Student: Our target is a VapC family toxin from a type II toxin-antitoxin system of Sphingomonadaceae. The site is a mostly helical surface with adjoining loops, and the design is a 77-residue minibinder.

Target: MILADSSIWIDHLRDTDRDMAAMLNAGRILTHPFIIGEIALGSMRNRRTILHMLRRLPEVVQARNAEVDMLIEQIPLFNLGIGYIDAHLLVSARLTPGSSIWTRDRRLLQAAALLGVDRHMDRPH

Starting binder: GTSTLMIEYDEEEKKYLIVIKNEQGQSTMMTYKGPLPPSVAKKVSEATPNEDGIYDVIITDEEADELRRLGQEALNA

Predicted complex (target, then binder):
């Protein structure tokens, strides 16, 4: 199962990504309320329909603020150039067995490696 | 078993926007140019869309599997 970040979603909604489409059809994409919230701030065709459909997709186990705040200090996650929403995605993916982060952001990908959630479903192993 | 079908027709792109969710909570999201299988088309025609033009209907797992197959075939074309 794959948690795609907001940029992956926004790019796909603007111009269909065939890998994303295949994973969506296979039911391998998870969502997060903060990702849906970031998409909702954007401009897109069929905005109401797309948001309704996103809310029907399965969600990761959502990390609580205390869990995220603890791991920011313990890993550590500070000074990596990631945002607080990014930290929520990372910790939520760690709490969700068999999930990994899909992102093109090198800083988020590096932070995902620290938590062991930097893999996505089309990688071997 | 049964699945829920959330469906709308995008008039500009000439294709359906589709989400299918089974009783286990597994969800597929896809687009599909059509035609819908006849039994699915009948269920959609008998339903009332919401204010956004979205239909939300109950389908069989067999109907859901057929839609997923059609969507995957369209991706591979």
């Amino acid at each position: 199962m794959i948690l795609a970040d907001s940029s992956i979603w926004i790019d796909h909604l603007r111009d269909t990504d065939r890998d994303m489409a295949a994973m969506l059809n296979a039911g391998r994409i998870l969502t997060h309320p903060f990702i849906i919230g970031e998409i909702a701030l954007g401009s897109m065709r069929n905005r109401r329909t797309i948001l309704h459909m996103l809310r029907r997709l399965p969600e990761v186990v959502q990390a609580r603020n205390a869990e995220v705040d603890m791991l920011i200090e313990q890993i550590p996650l500070f000074n990596l150039g990631i945002g607080y929403i990014d930290a929520h995605l990372l910790v939520s993916a760690r709490l969700t067995p068999g999930s990994s982060i899909w992102t093109r952001d090198r800083r988020l990908l590096q932070a995902a490696a620290l938590l062991g959630v930097d893999r996505h479903m089309d990688r071997p192993h | 078993g049964t699945s829920t079908l959330m469906i709308e027709y995008d008039e500009e792109e000439k294709k359906y926007l589709i989400v299918i969710k089974n009783e286990q909570g597994q969800s597929t999201m896809m687009t599909y140019k059509g035609p819908l299988p006849p039994s699915v088309a009948k269920k959609v025609s008998e339903a009332t869309p919401n204010e956004d033009g979205i239909y939300d209907v109950i389908i069989t797992d067999e109907e859901a599997d057929e839609l997923r197959r059609l969507g995957q075939e369209a991706l591979n074309a």

Tutor: All the structures and binding outcomes we discuss are computed predictions, not laboratory measurements.

Student: Binder M6, on the first strand, rests against target H52, M53 and R56. Is binding gained or reduced with M6L?

Tutor: Neither; predicted binding is about unchanged, so M6 stays. Leucine reaches the same residues, which suggests it can fill the same hydrophobic role.

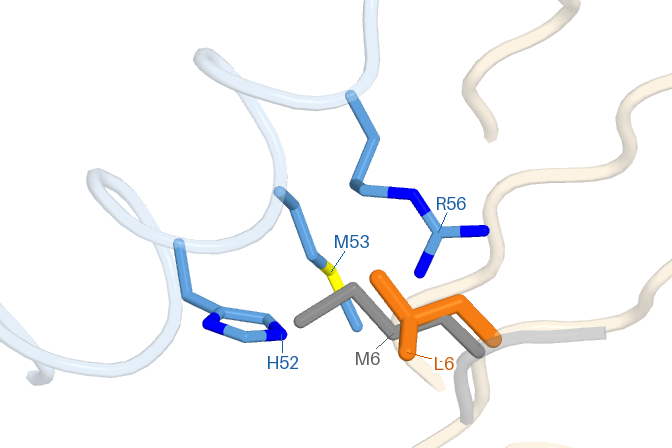
M6L, with the old side chain gray, the new one orange, and target H52, M53 and R56 blue. In every panel, a dashed line is a polar contact in that particular model; a bond that most other predictions lack is treated as absent in the text.

Student: Binder I54, in a loop, touches target T49 and H52. Does I54E tend to improve or spoil binding?

Tutor: It seems to do neither in the prediction, and we keep I54. Glutamate loses T49 but adds a hydrogen bond to H52, perhaps an even trade.

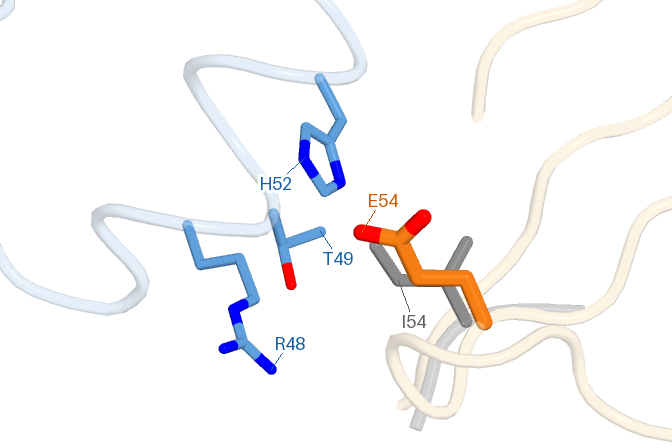
I54E beside target R48, T49 and H52.

Student: On the first strand, binder D10 forms a salt bridge with target R45 and a hydrogen bond with N46. What is your best estimate: does D10N strengthen, weaken or preserve binding?

Tutor: Weakens, by this computed estimate, so D10 stays. Asparagine loses the bridge and only grazes N46, while binder E12 stops packing against R45. A looser hold around that arginine may be the cost.

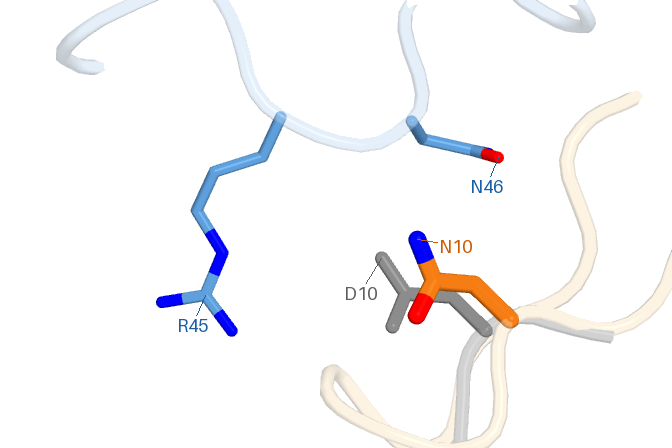
D10N beside target R45 and N46.

Student: Binder T28, on the third strand, touches target N25 and hydrogen-bonds to its backbone. T28S: keep or toss?

Tutor: Keep; predicted binding improves, making this the best design so far. Serine still touches N25, without the hydrogen bond in this model, and binder E8 replaces D10 in bonding to target N46. These contacts don't clearly explain the gain.

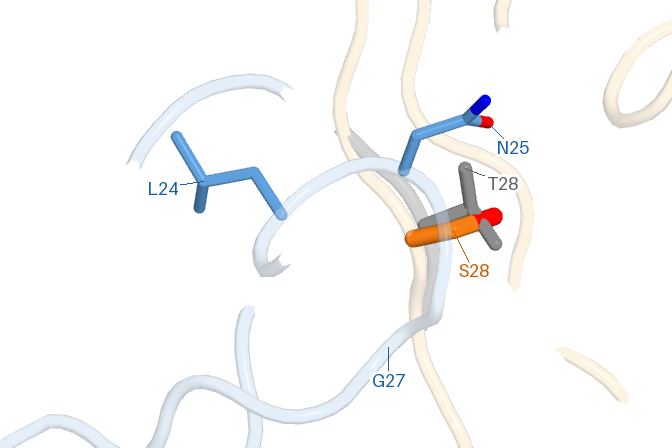
T28S beside target L24, N25 and G27.

Student: With S28 in place, binder I54 still lies against target T49 and H52. How does binding shift, if at all, with I54E here?

Tutor: It doesn't shift appreciably in the prediction, so I54 remains. Glutamate again exchanges T49 contact for a hydrogen bond to H52, which apparently compensates.

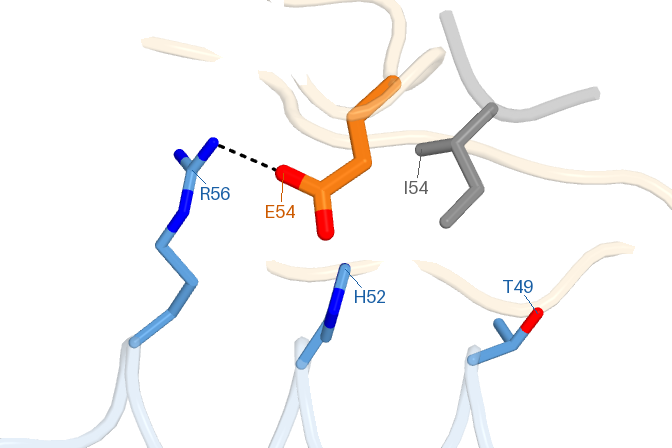
I54E beside target T49, H52 and R56.

Student: Binder D56, on the fourth strand, makes a salt bridge with target R56. Is binding gained or reduced with D56E?

Tutor: Neither, as modelled, and we retain D56. Glutamate makes the same bridge, probably because flexible side chains can accommodate the extra length.

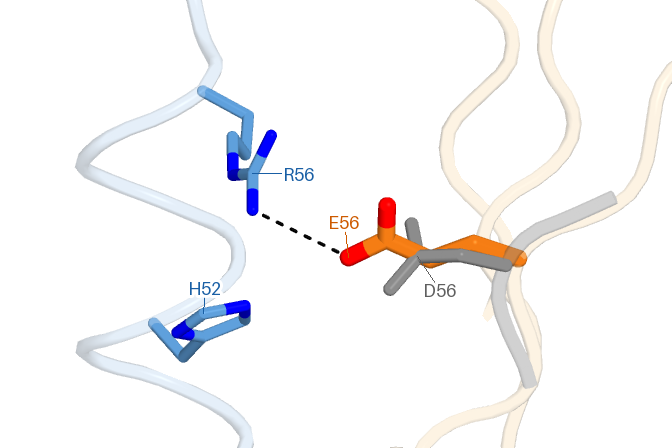
D56E beside target H52 and R56.

Student: Binder S27, on the third strand, touches target L57 and hydrogen-bonds to the backbone of target R56. Does S27A tend to improve or spoil binding?

Tutor: It is predicted to improve it, and joins T28S in the best design so far. Alanine keeps the L57 contact, while binder K21 takes over the bond to R56. A small nonpolar side chain may suit the neighboring leucine better than a hydroxyl does.

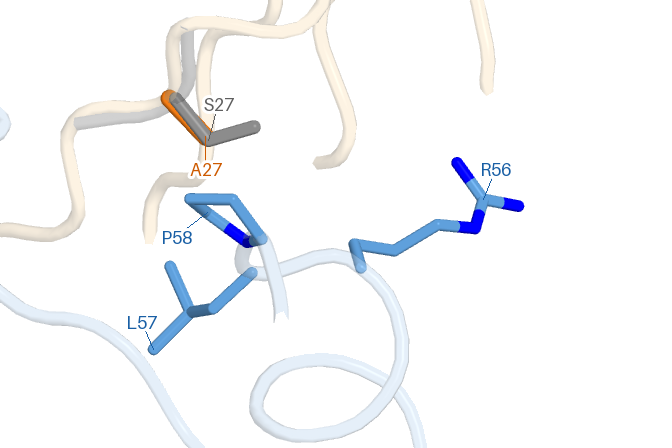
S27A beside target R56, L57 and P58.

Student: Binder G71, in the second helix, scarcely reaches target N25. Would you estimate that G71L strengthens, weakens or preserves binding?

Tutor: Weakens, by the prediction, so G71 stays. Leucine presses against N25, but binder M29 loses its backbone hydrogen bond to that residue. The added bulk may disturb the pairing of the two backbones.

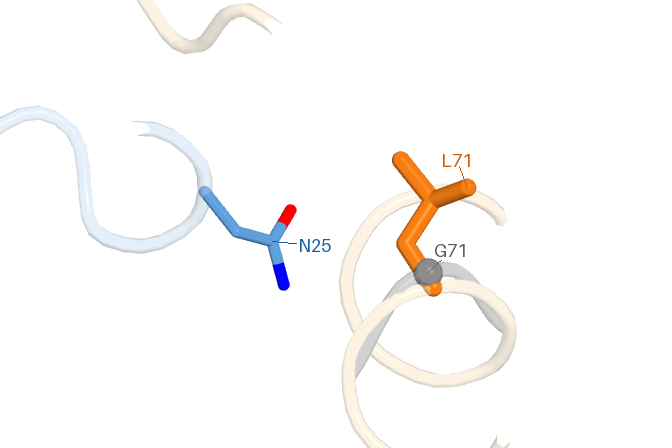
G71L beside target N25.

Student: Binder E8, on the first strand, touches and hydrogen-bonds to target T49. E8K: keep or toss, binding-wise?

Tutor: Keep; modelled binding improves, and the best design so far becomes E8K/S27A/T28S. Lysine retains both interactions with T49, and binder L17 gains contact with target N46. No new salt bridge appears, so why reversing the charge helps is unclear.

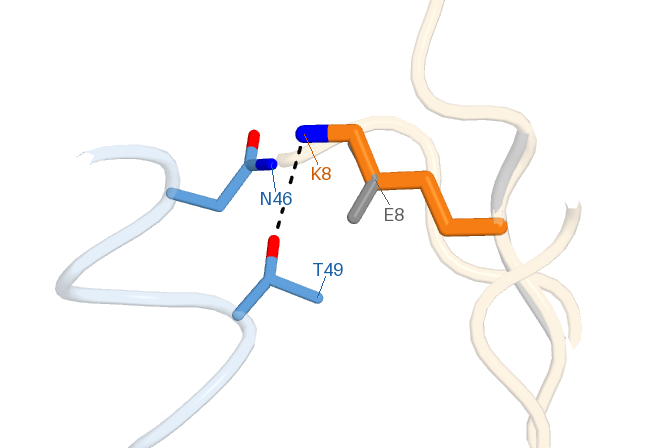
E8K beside target N46 and T49.

Student: Binder A27 sits against target L57. Can you tell me how binding shifts, if at all, with A27L?

Tutor: It shifts far downward in the prediction, and we keep A27. This variant has no reliably modelled bound arrangement, so there are no contacts to read. Leucine may simply be too large for the space.

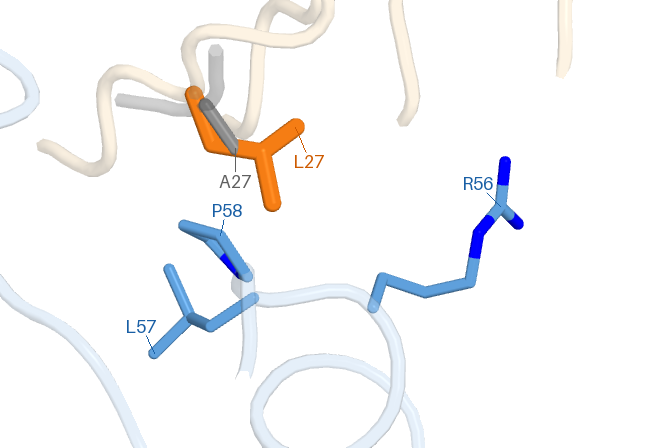
A27L with target R56, L57 and P58.

Student: Binder M6 still contacts target H52, M53 and R56. Is binding gained or reduced with M6L in the best design so far?

Tutor: Neither; it is predicted to be much the same, so M6 remains. Leucine touches M53 and R56 but misses H52 this time, suggesting that this particular contact matters little.

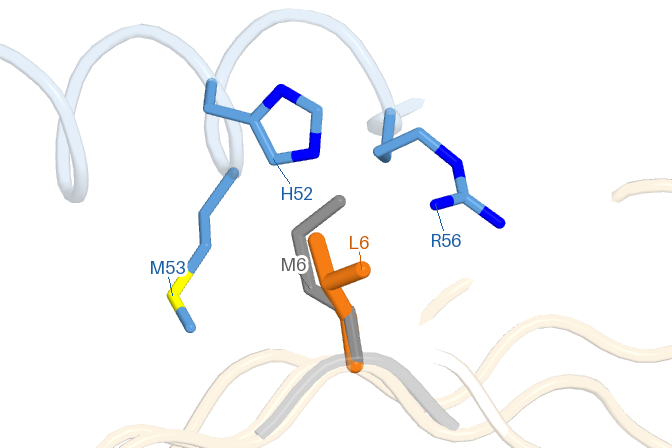
M6L beside target H52, M53 and R56.

Student: Binder E12, in a loop, lies along target R45 and forms a salt bridge with it. Does E12I tend to improve or spoil binding?

Tutor: It seems to do neither in the model, and E12 stays. Isoleucine gives up the bridge but still packs against R45. Arginine has a hydrocarbon stem as well as a charged tip, so nonpolar contact may be enough here.

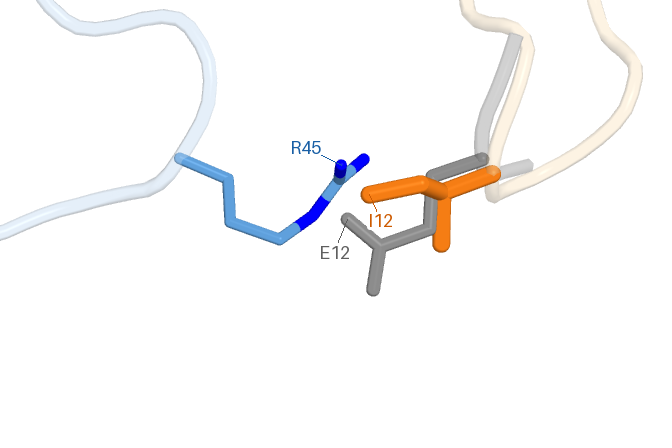
E12I beside target R45.

Student: Back at binder A27, next to target L57, what is your estimate for A27W: does it strengthen, weaken or preserve binding?

Tutor: Weakens greatly, by this computed estimate, so alanine stays. Tryptophan touches target L24, G27, I29, L57 and P58, but binder K21 loses its bond to target R56, and binder M29 loses contact with target W9. As with leucine, size is the likely problem: a side chain can touch more residues while disrupting its neighbors' fit.

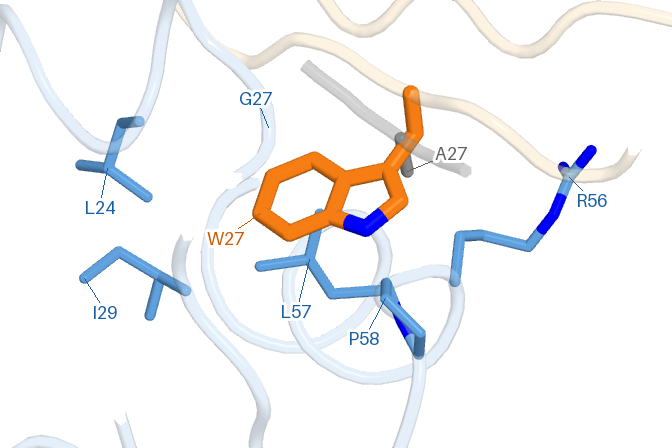
A27W beside target L24, G27, I29, R56, L57 and P58.

Student: Binder Q72, in the second helix, now only brushes target A22 and N25. Q72M: keep or toss?

Tutor: Either; predicted binding is essentially unaffected, and we carry on with Q72. Methionine packs more fully against both residues, but extra contact here seems to add little.

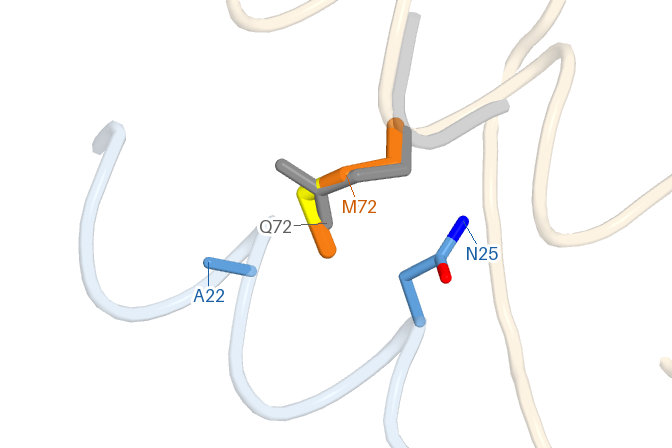
Q72M beside target A22 and N25.

Student: Binder D10 currently has its salt bridge to target R45 and its hydrogen bond to N46. How does binding shift, if at all, with D10L?

Tutor: It doesn't shift noticeably in the model, so D10 remains. Leucine loses both interactions and rests against N46. Binder L17 moves from target N46 to I50, while binder Q26 and I54 gain contact with target G27 and M53, respectively. That packing may offset the losses, so the charge appears dispensable.

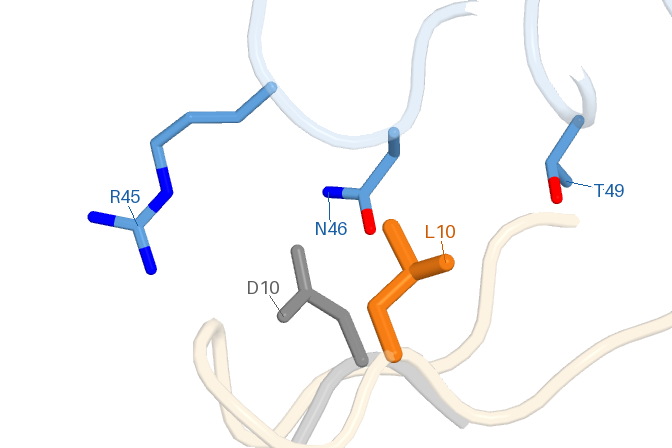
D10L beside target R45, N46 and T49.

Student: Binder M30, on the third strand, makes only glancing contact with target N25. Is binding gained or reduced with M30L?

Tutor: Neither, according to the prediction, and M30 stays. Leucine sits more closely against N25, though a hydrophobic group probably gains little from that polar neighbor.

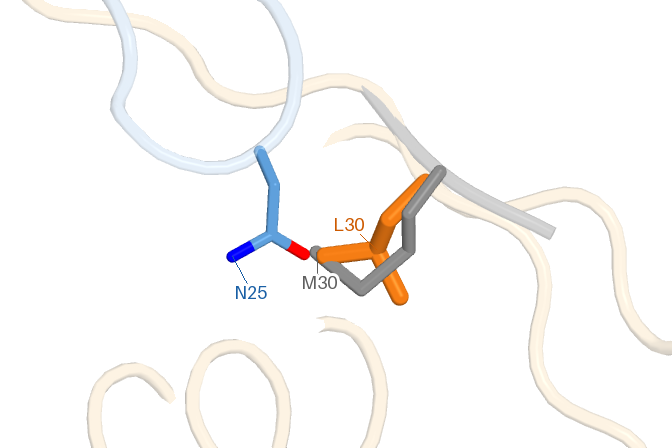
M30L beside target N25.

Student: Binder I54 leans on target T49 and H52. Does I54Y tend to improve or spoil binding?

Tutor: It is expected to do neither, so we keep I54. Tyrosine touches the same residues, and binder K8 switches its hydrogen bond from target T49 to N46. With glutamate also accepted, this loop position looks tolerant.

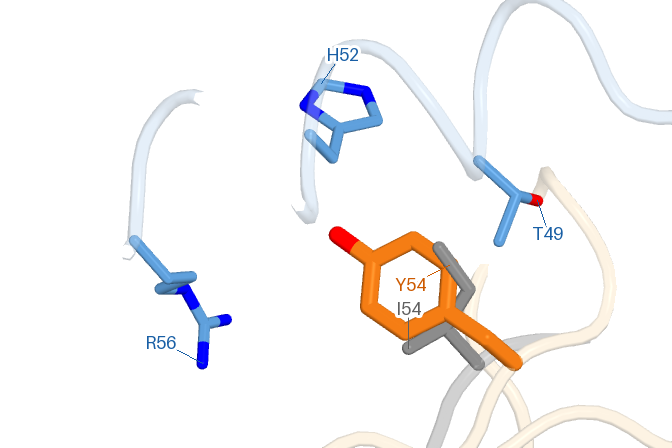
I54Y beside target T49, H52 and R56.

Student: Binder D10 pairs with target R45 and N46. Would you estimate that D10Y strengthens, weakens or preserves binding?

Tutor: Weakens, by the prediction, and D10 stays. Tyrosine lies against N46 without either polar interaction, binder E12 loses its packing and bridge to R45, and binder L17 leaves N46. Asparagine and tyrosine both disturb E12's packing, whereas leucine doesn't, so loosening both positions' hold on R45 together may be what hurts.

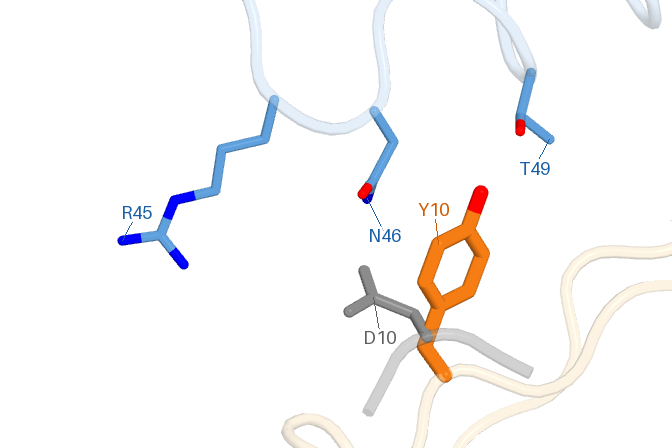
D10Y beside target R45, N46 and T49.

Student: Which variant is best overall?

Tutor: The one with the mutations E8K/S27A/T28S. It is predicted to bind far better than the start, and its interface is modelled with confidence.

Its sequence: GTSTLMIKYDEEEKKYLIVIKNEQGQASMMTYKGPLPPSVAKKVSEATPNEDGIYDVIITDEEADELRRLGQEALNA

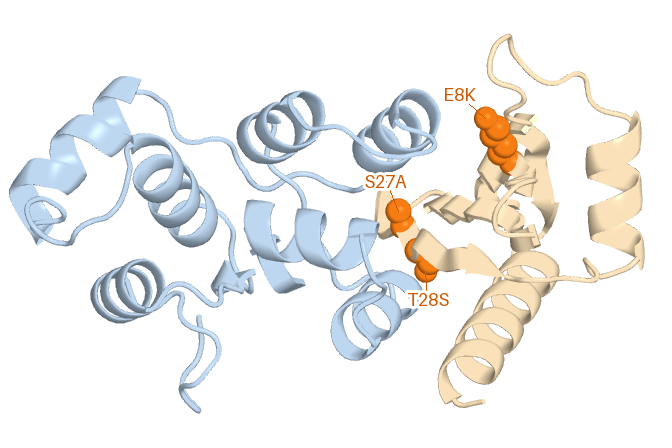
The final complex, with the target pale blue, the binder pale orange and the E8K/S27A/T28S side chains as orange spheres.

Student: What does this target want from a binder?

Tutor: The predictions favor a closely fitting third strand, with alanine at binder position 27 against target L57 and serine at 28 against target N25. Beside them, binder M29 pairs with the backbone of target L24 and N25 and packs against W9, L24, M53 and L57. Binder M6, L17 and V19 add hydrophobic cover for target M53. Positions 17, 19 and 29 are never varied, so their roles rest on modelled contacts alone.

Around that core, the predictions favor lysine over glutamate at binder position 8, next to target T49. Acidic binder residues meet the target's arginines: D10, E12 and E13 at R45, D52 at R48, and D56 at R56. Not every bridge seems necessary, since leucine at 10 or isoleucine at 12 is tolerated. The mutations tried at binder positions 6, 30, 54, 56 and 72 make little difference.

The predictions disfavor asparagine or tyrosine at binder position 10, leucine in place of G71 and, most strongly, a bulky side chain at 27.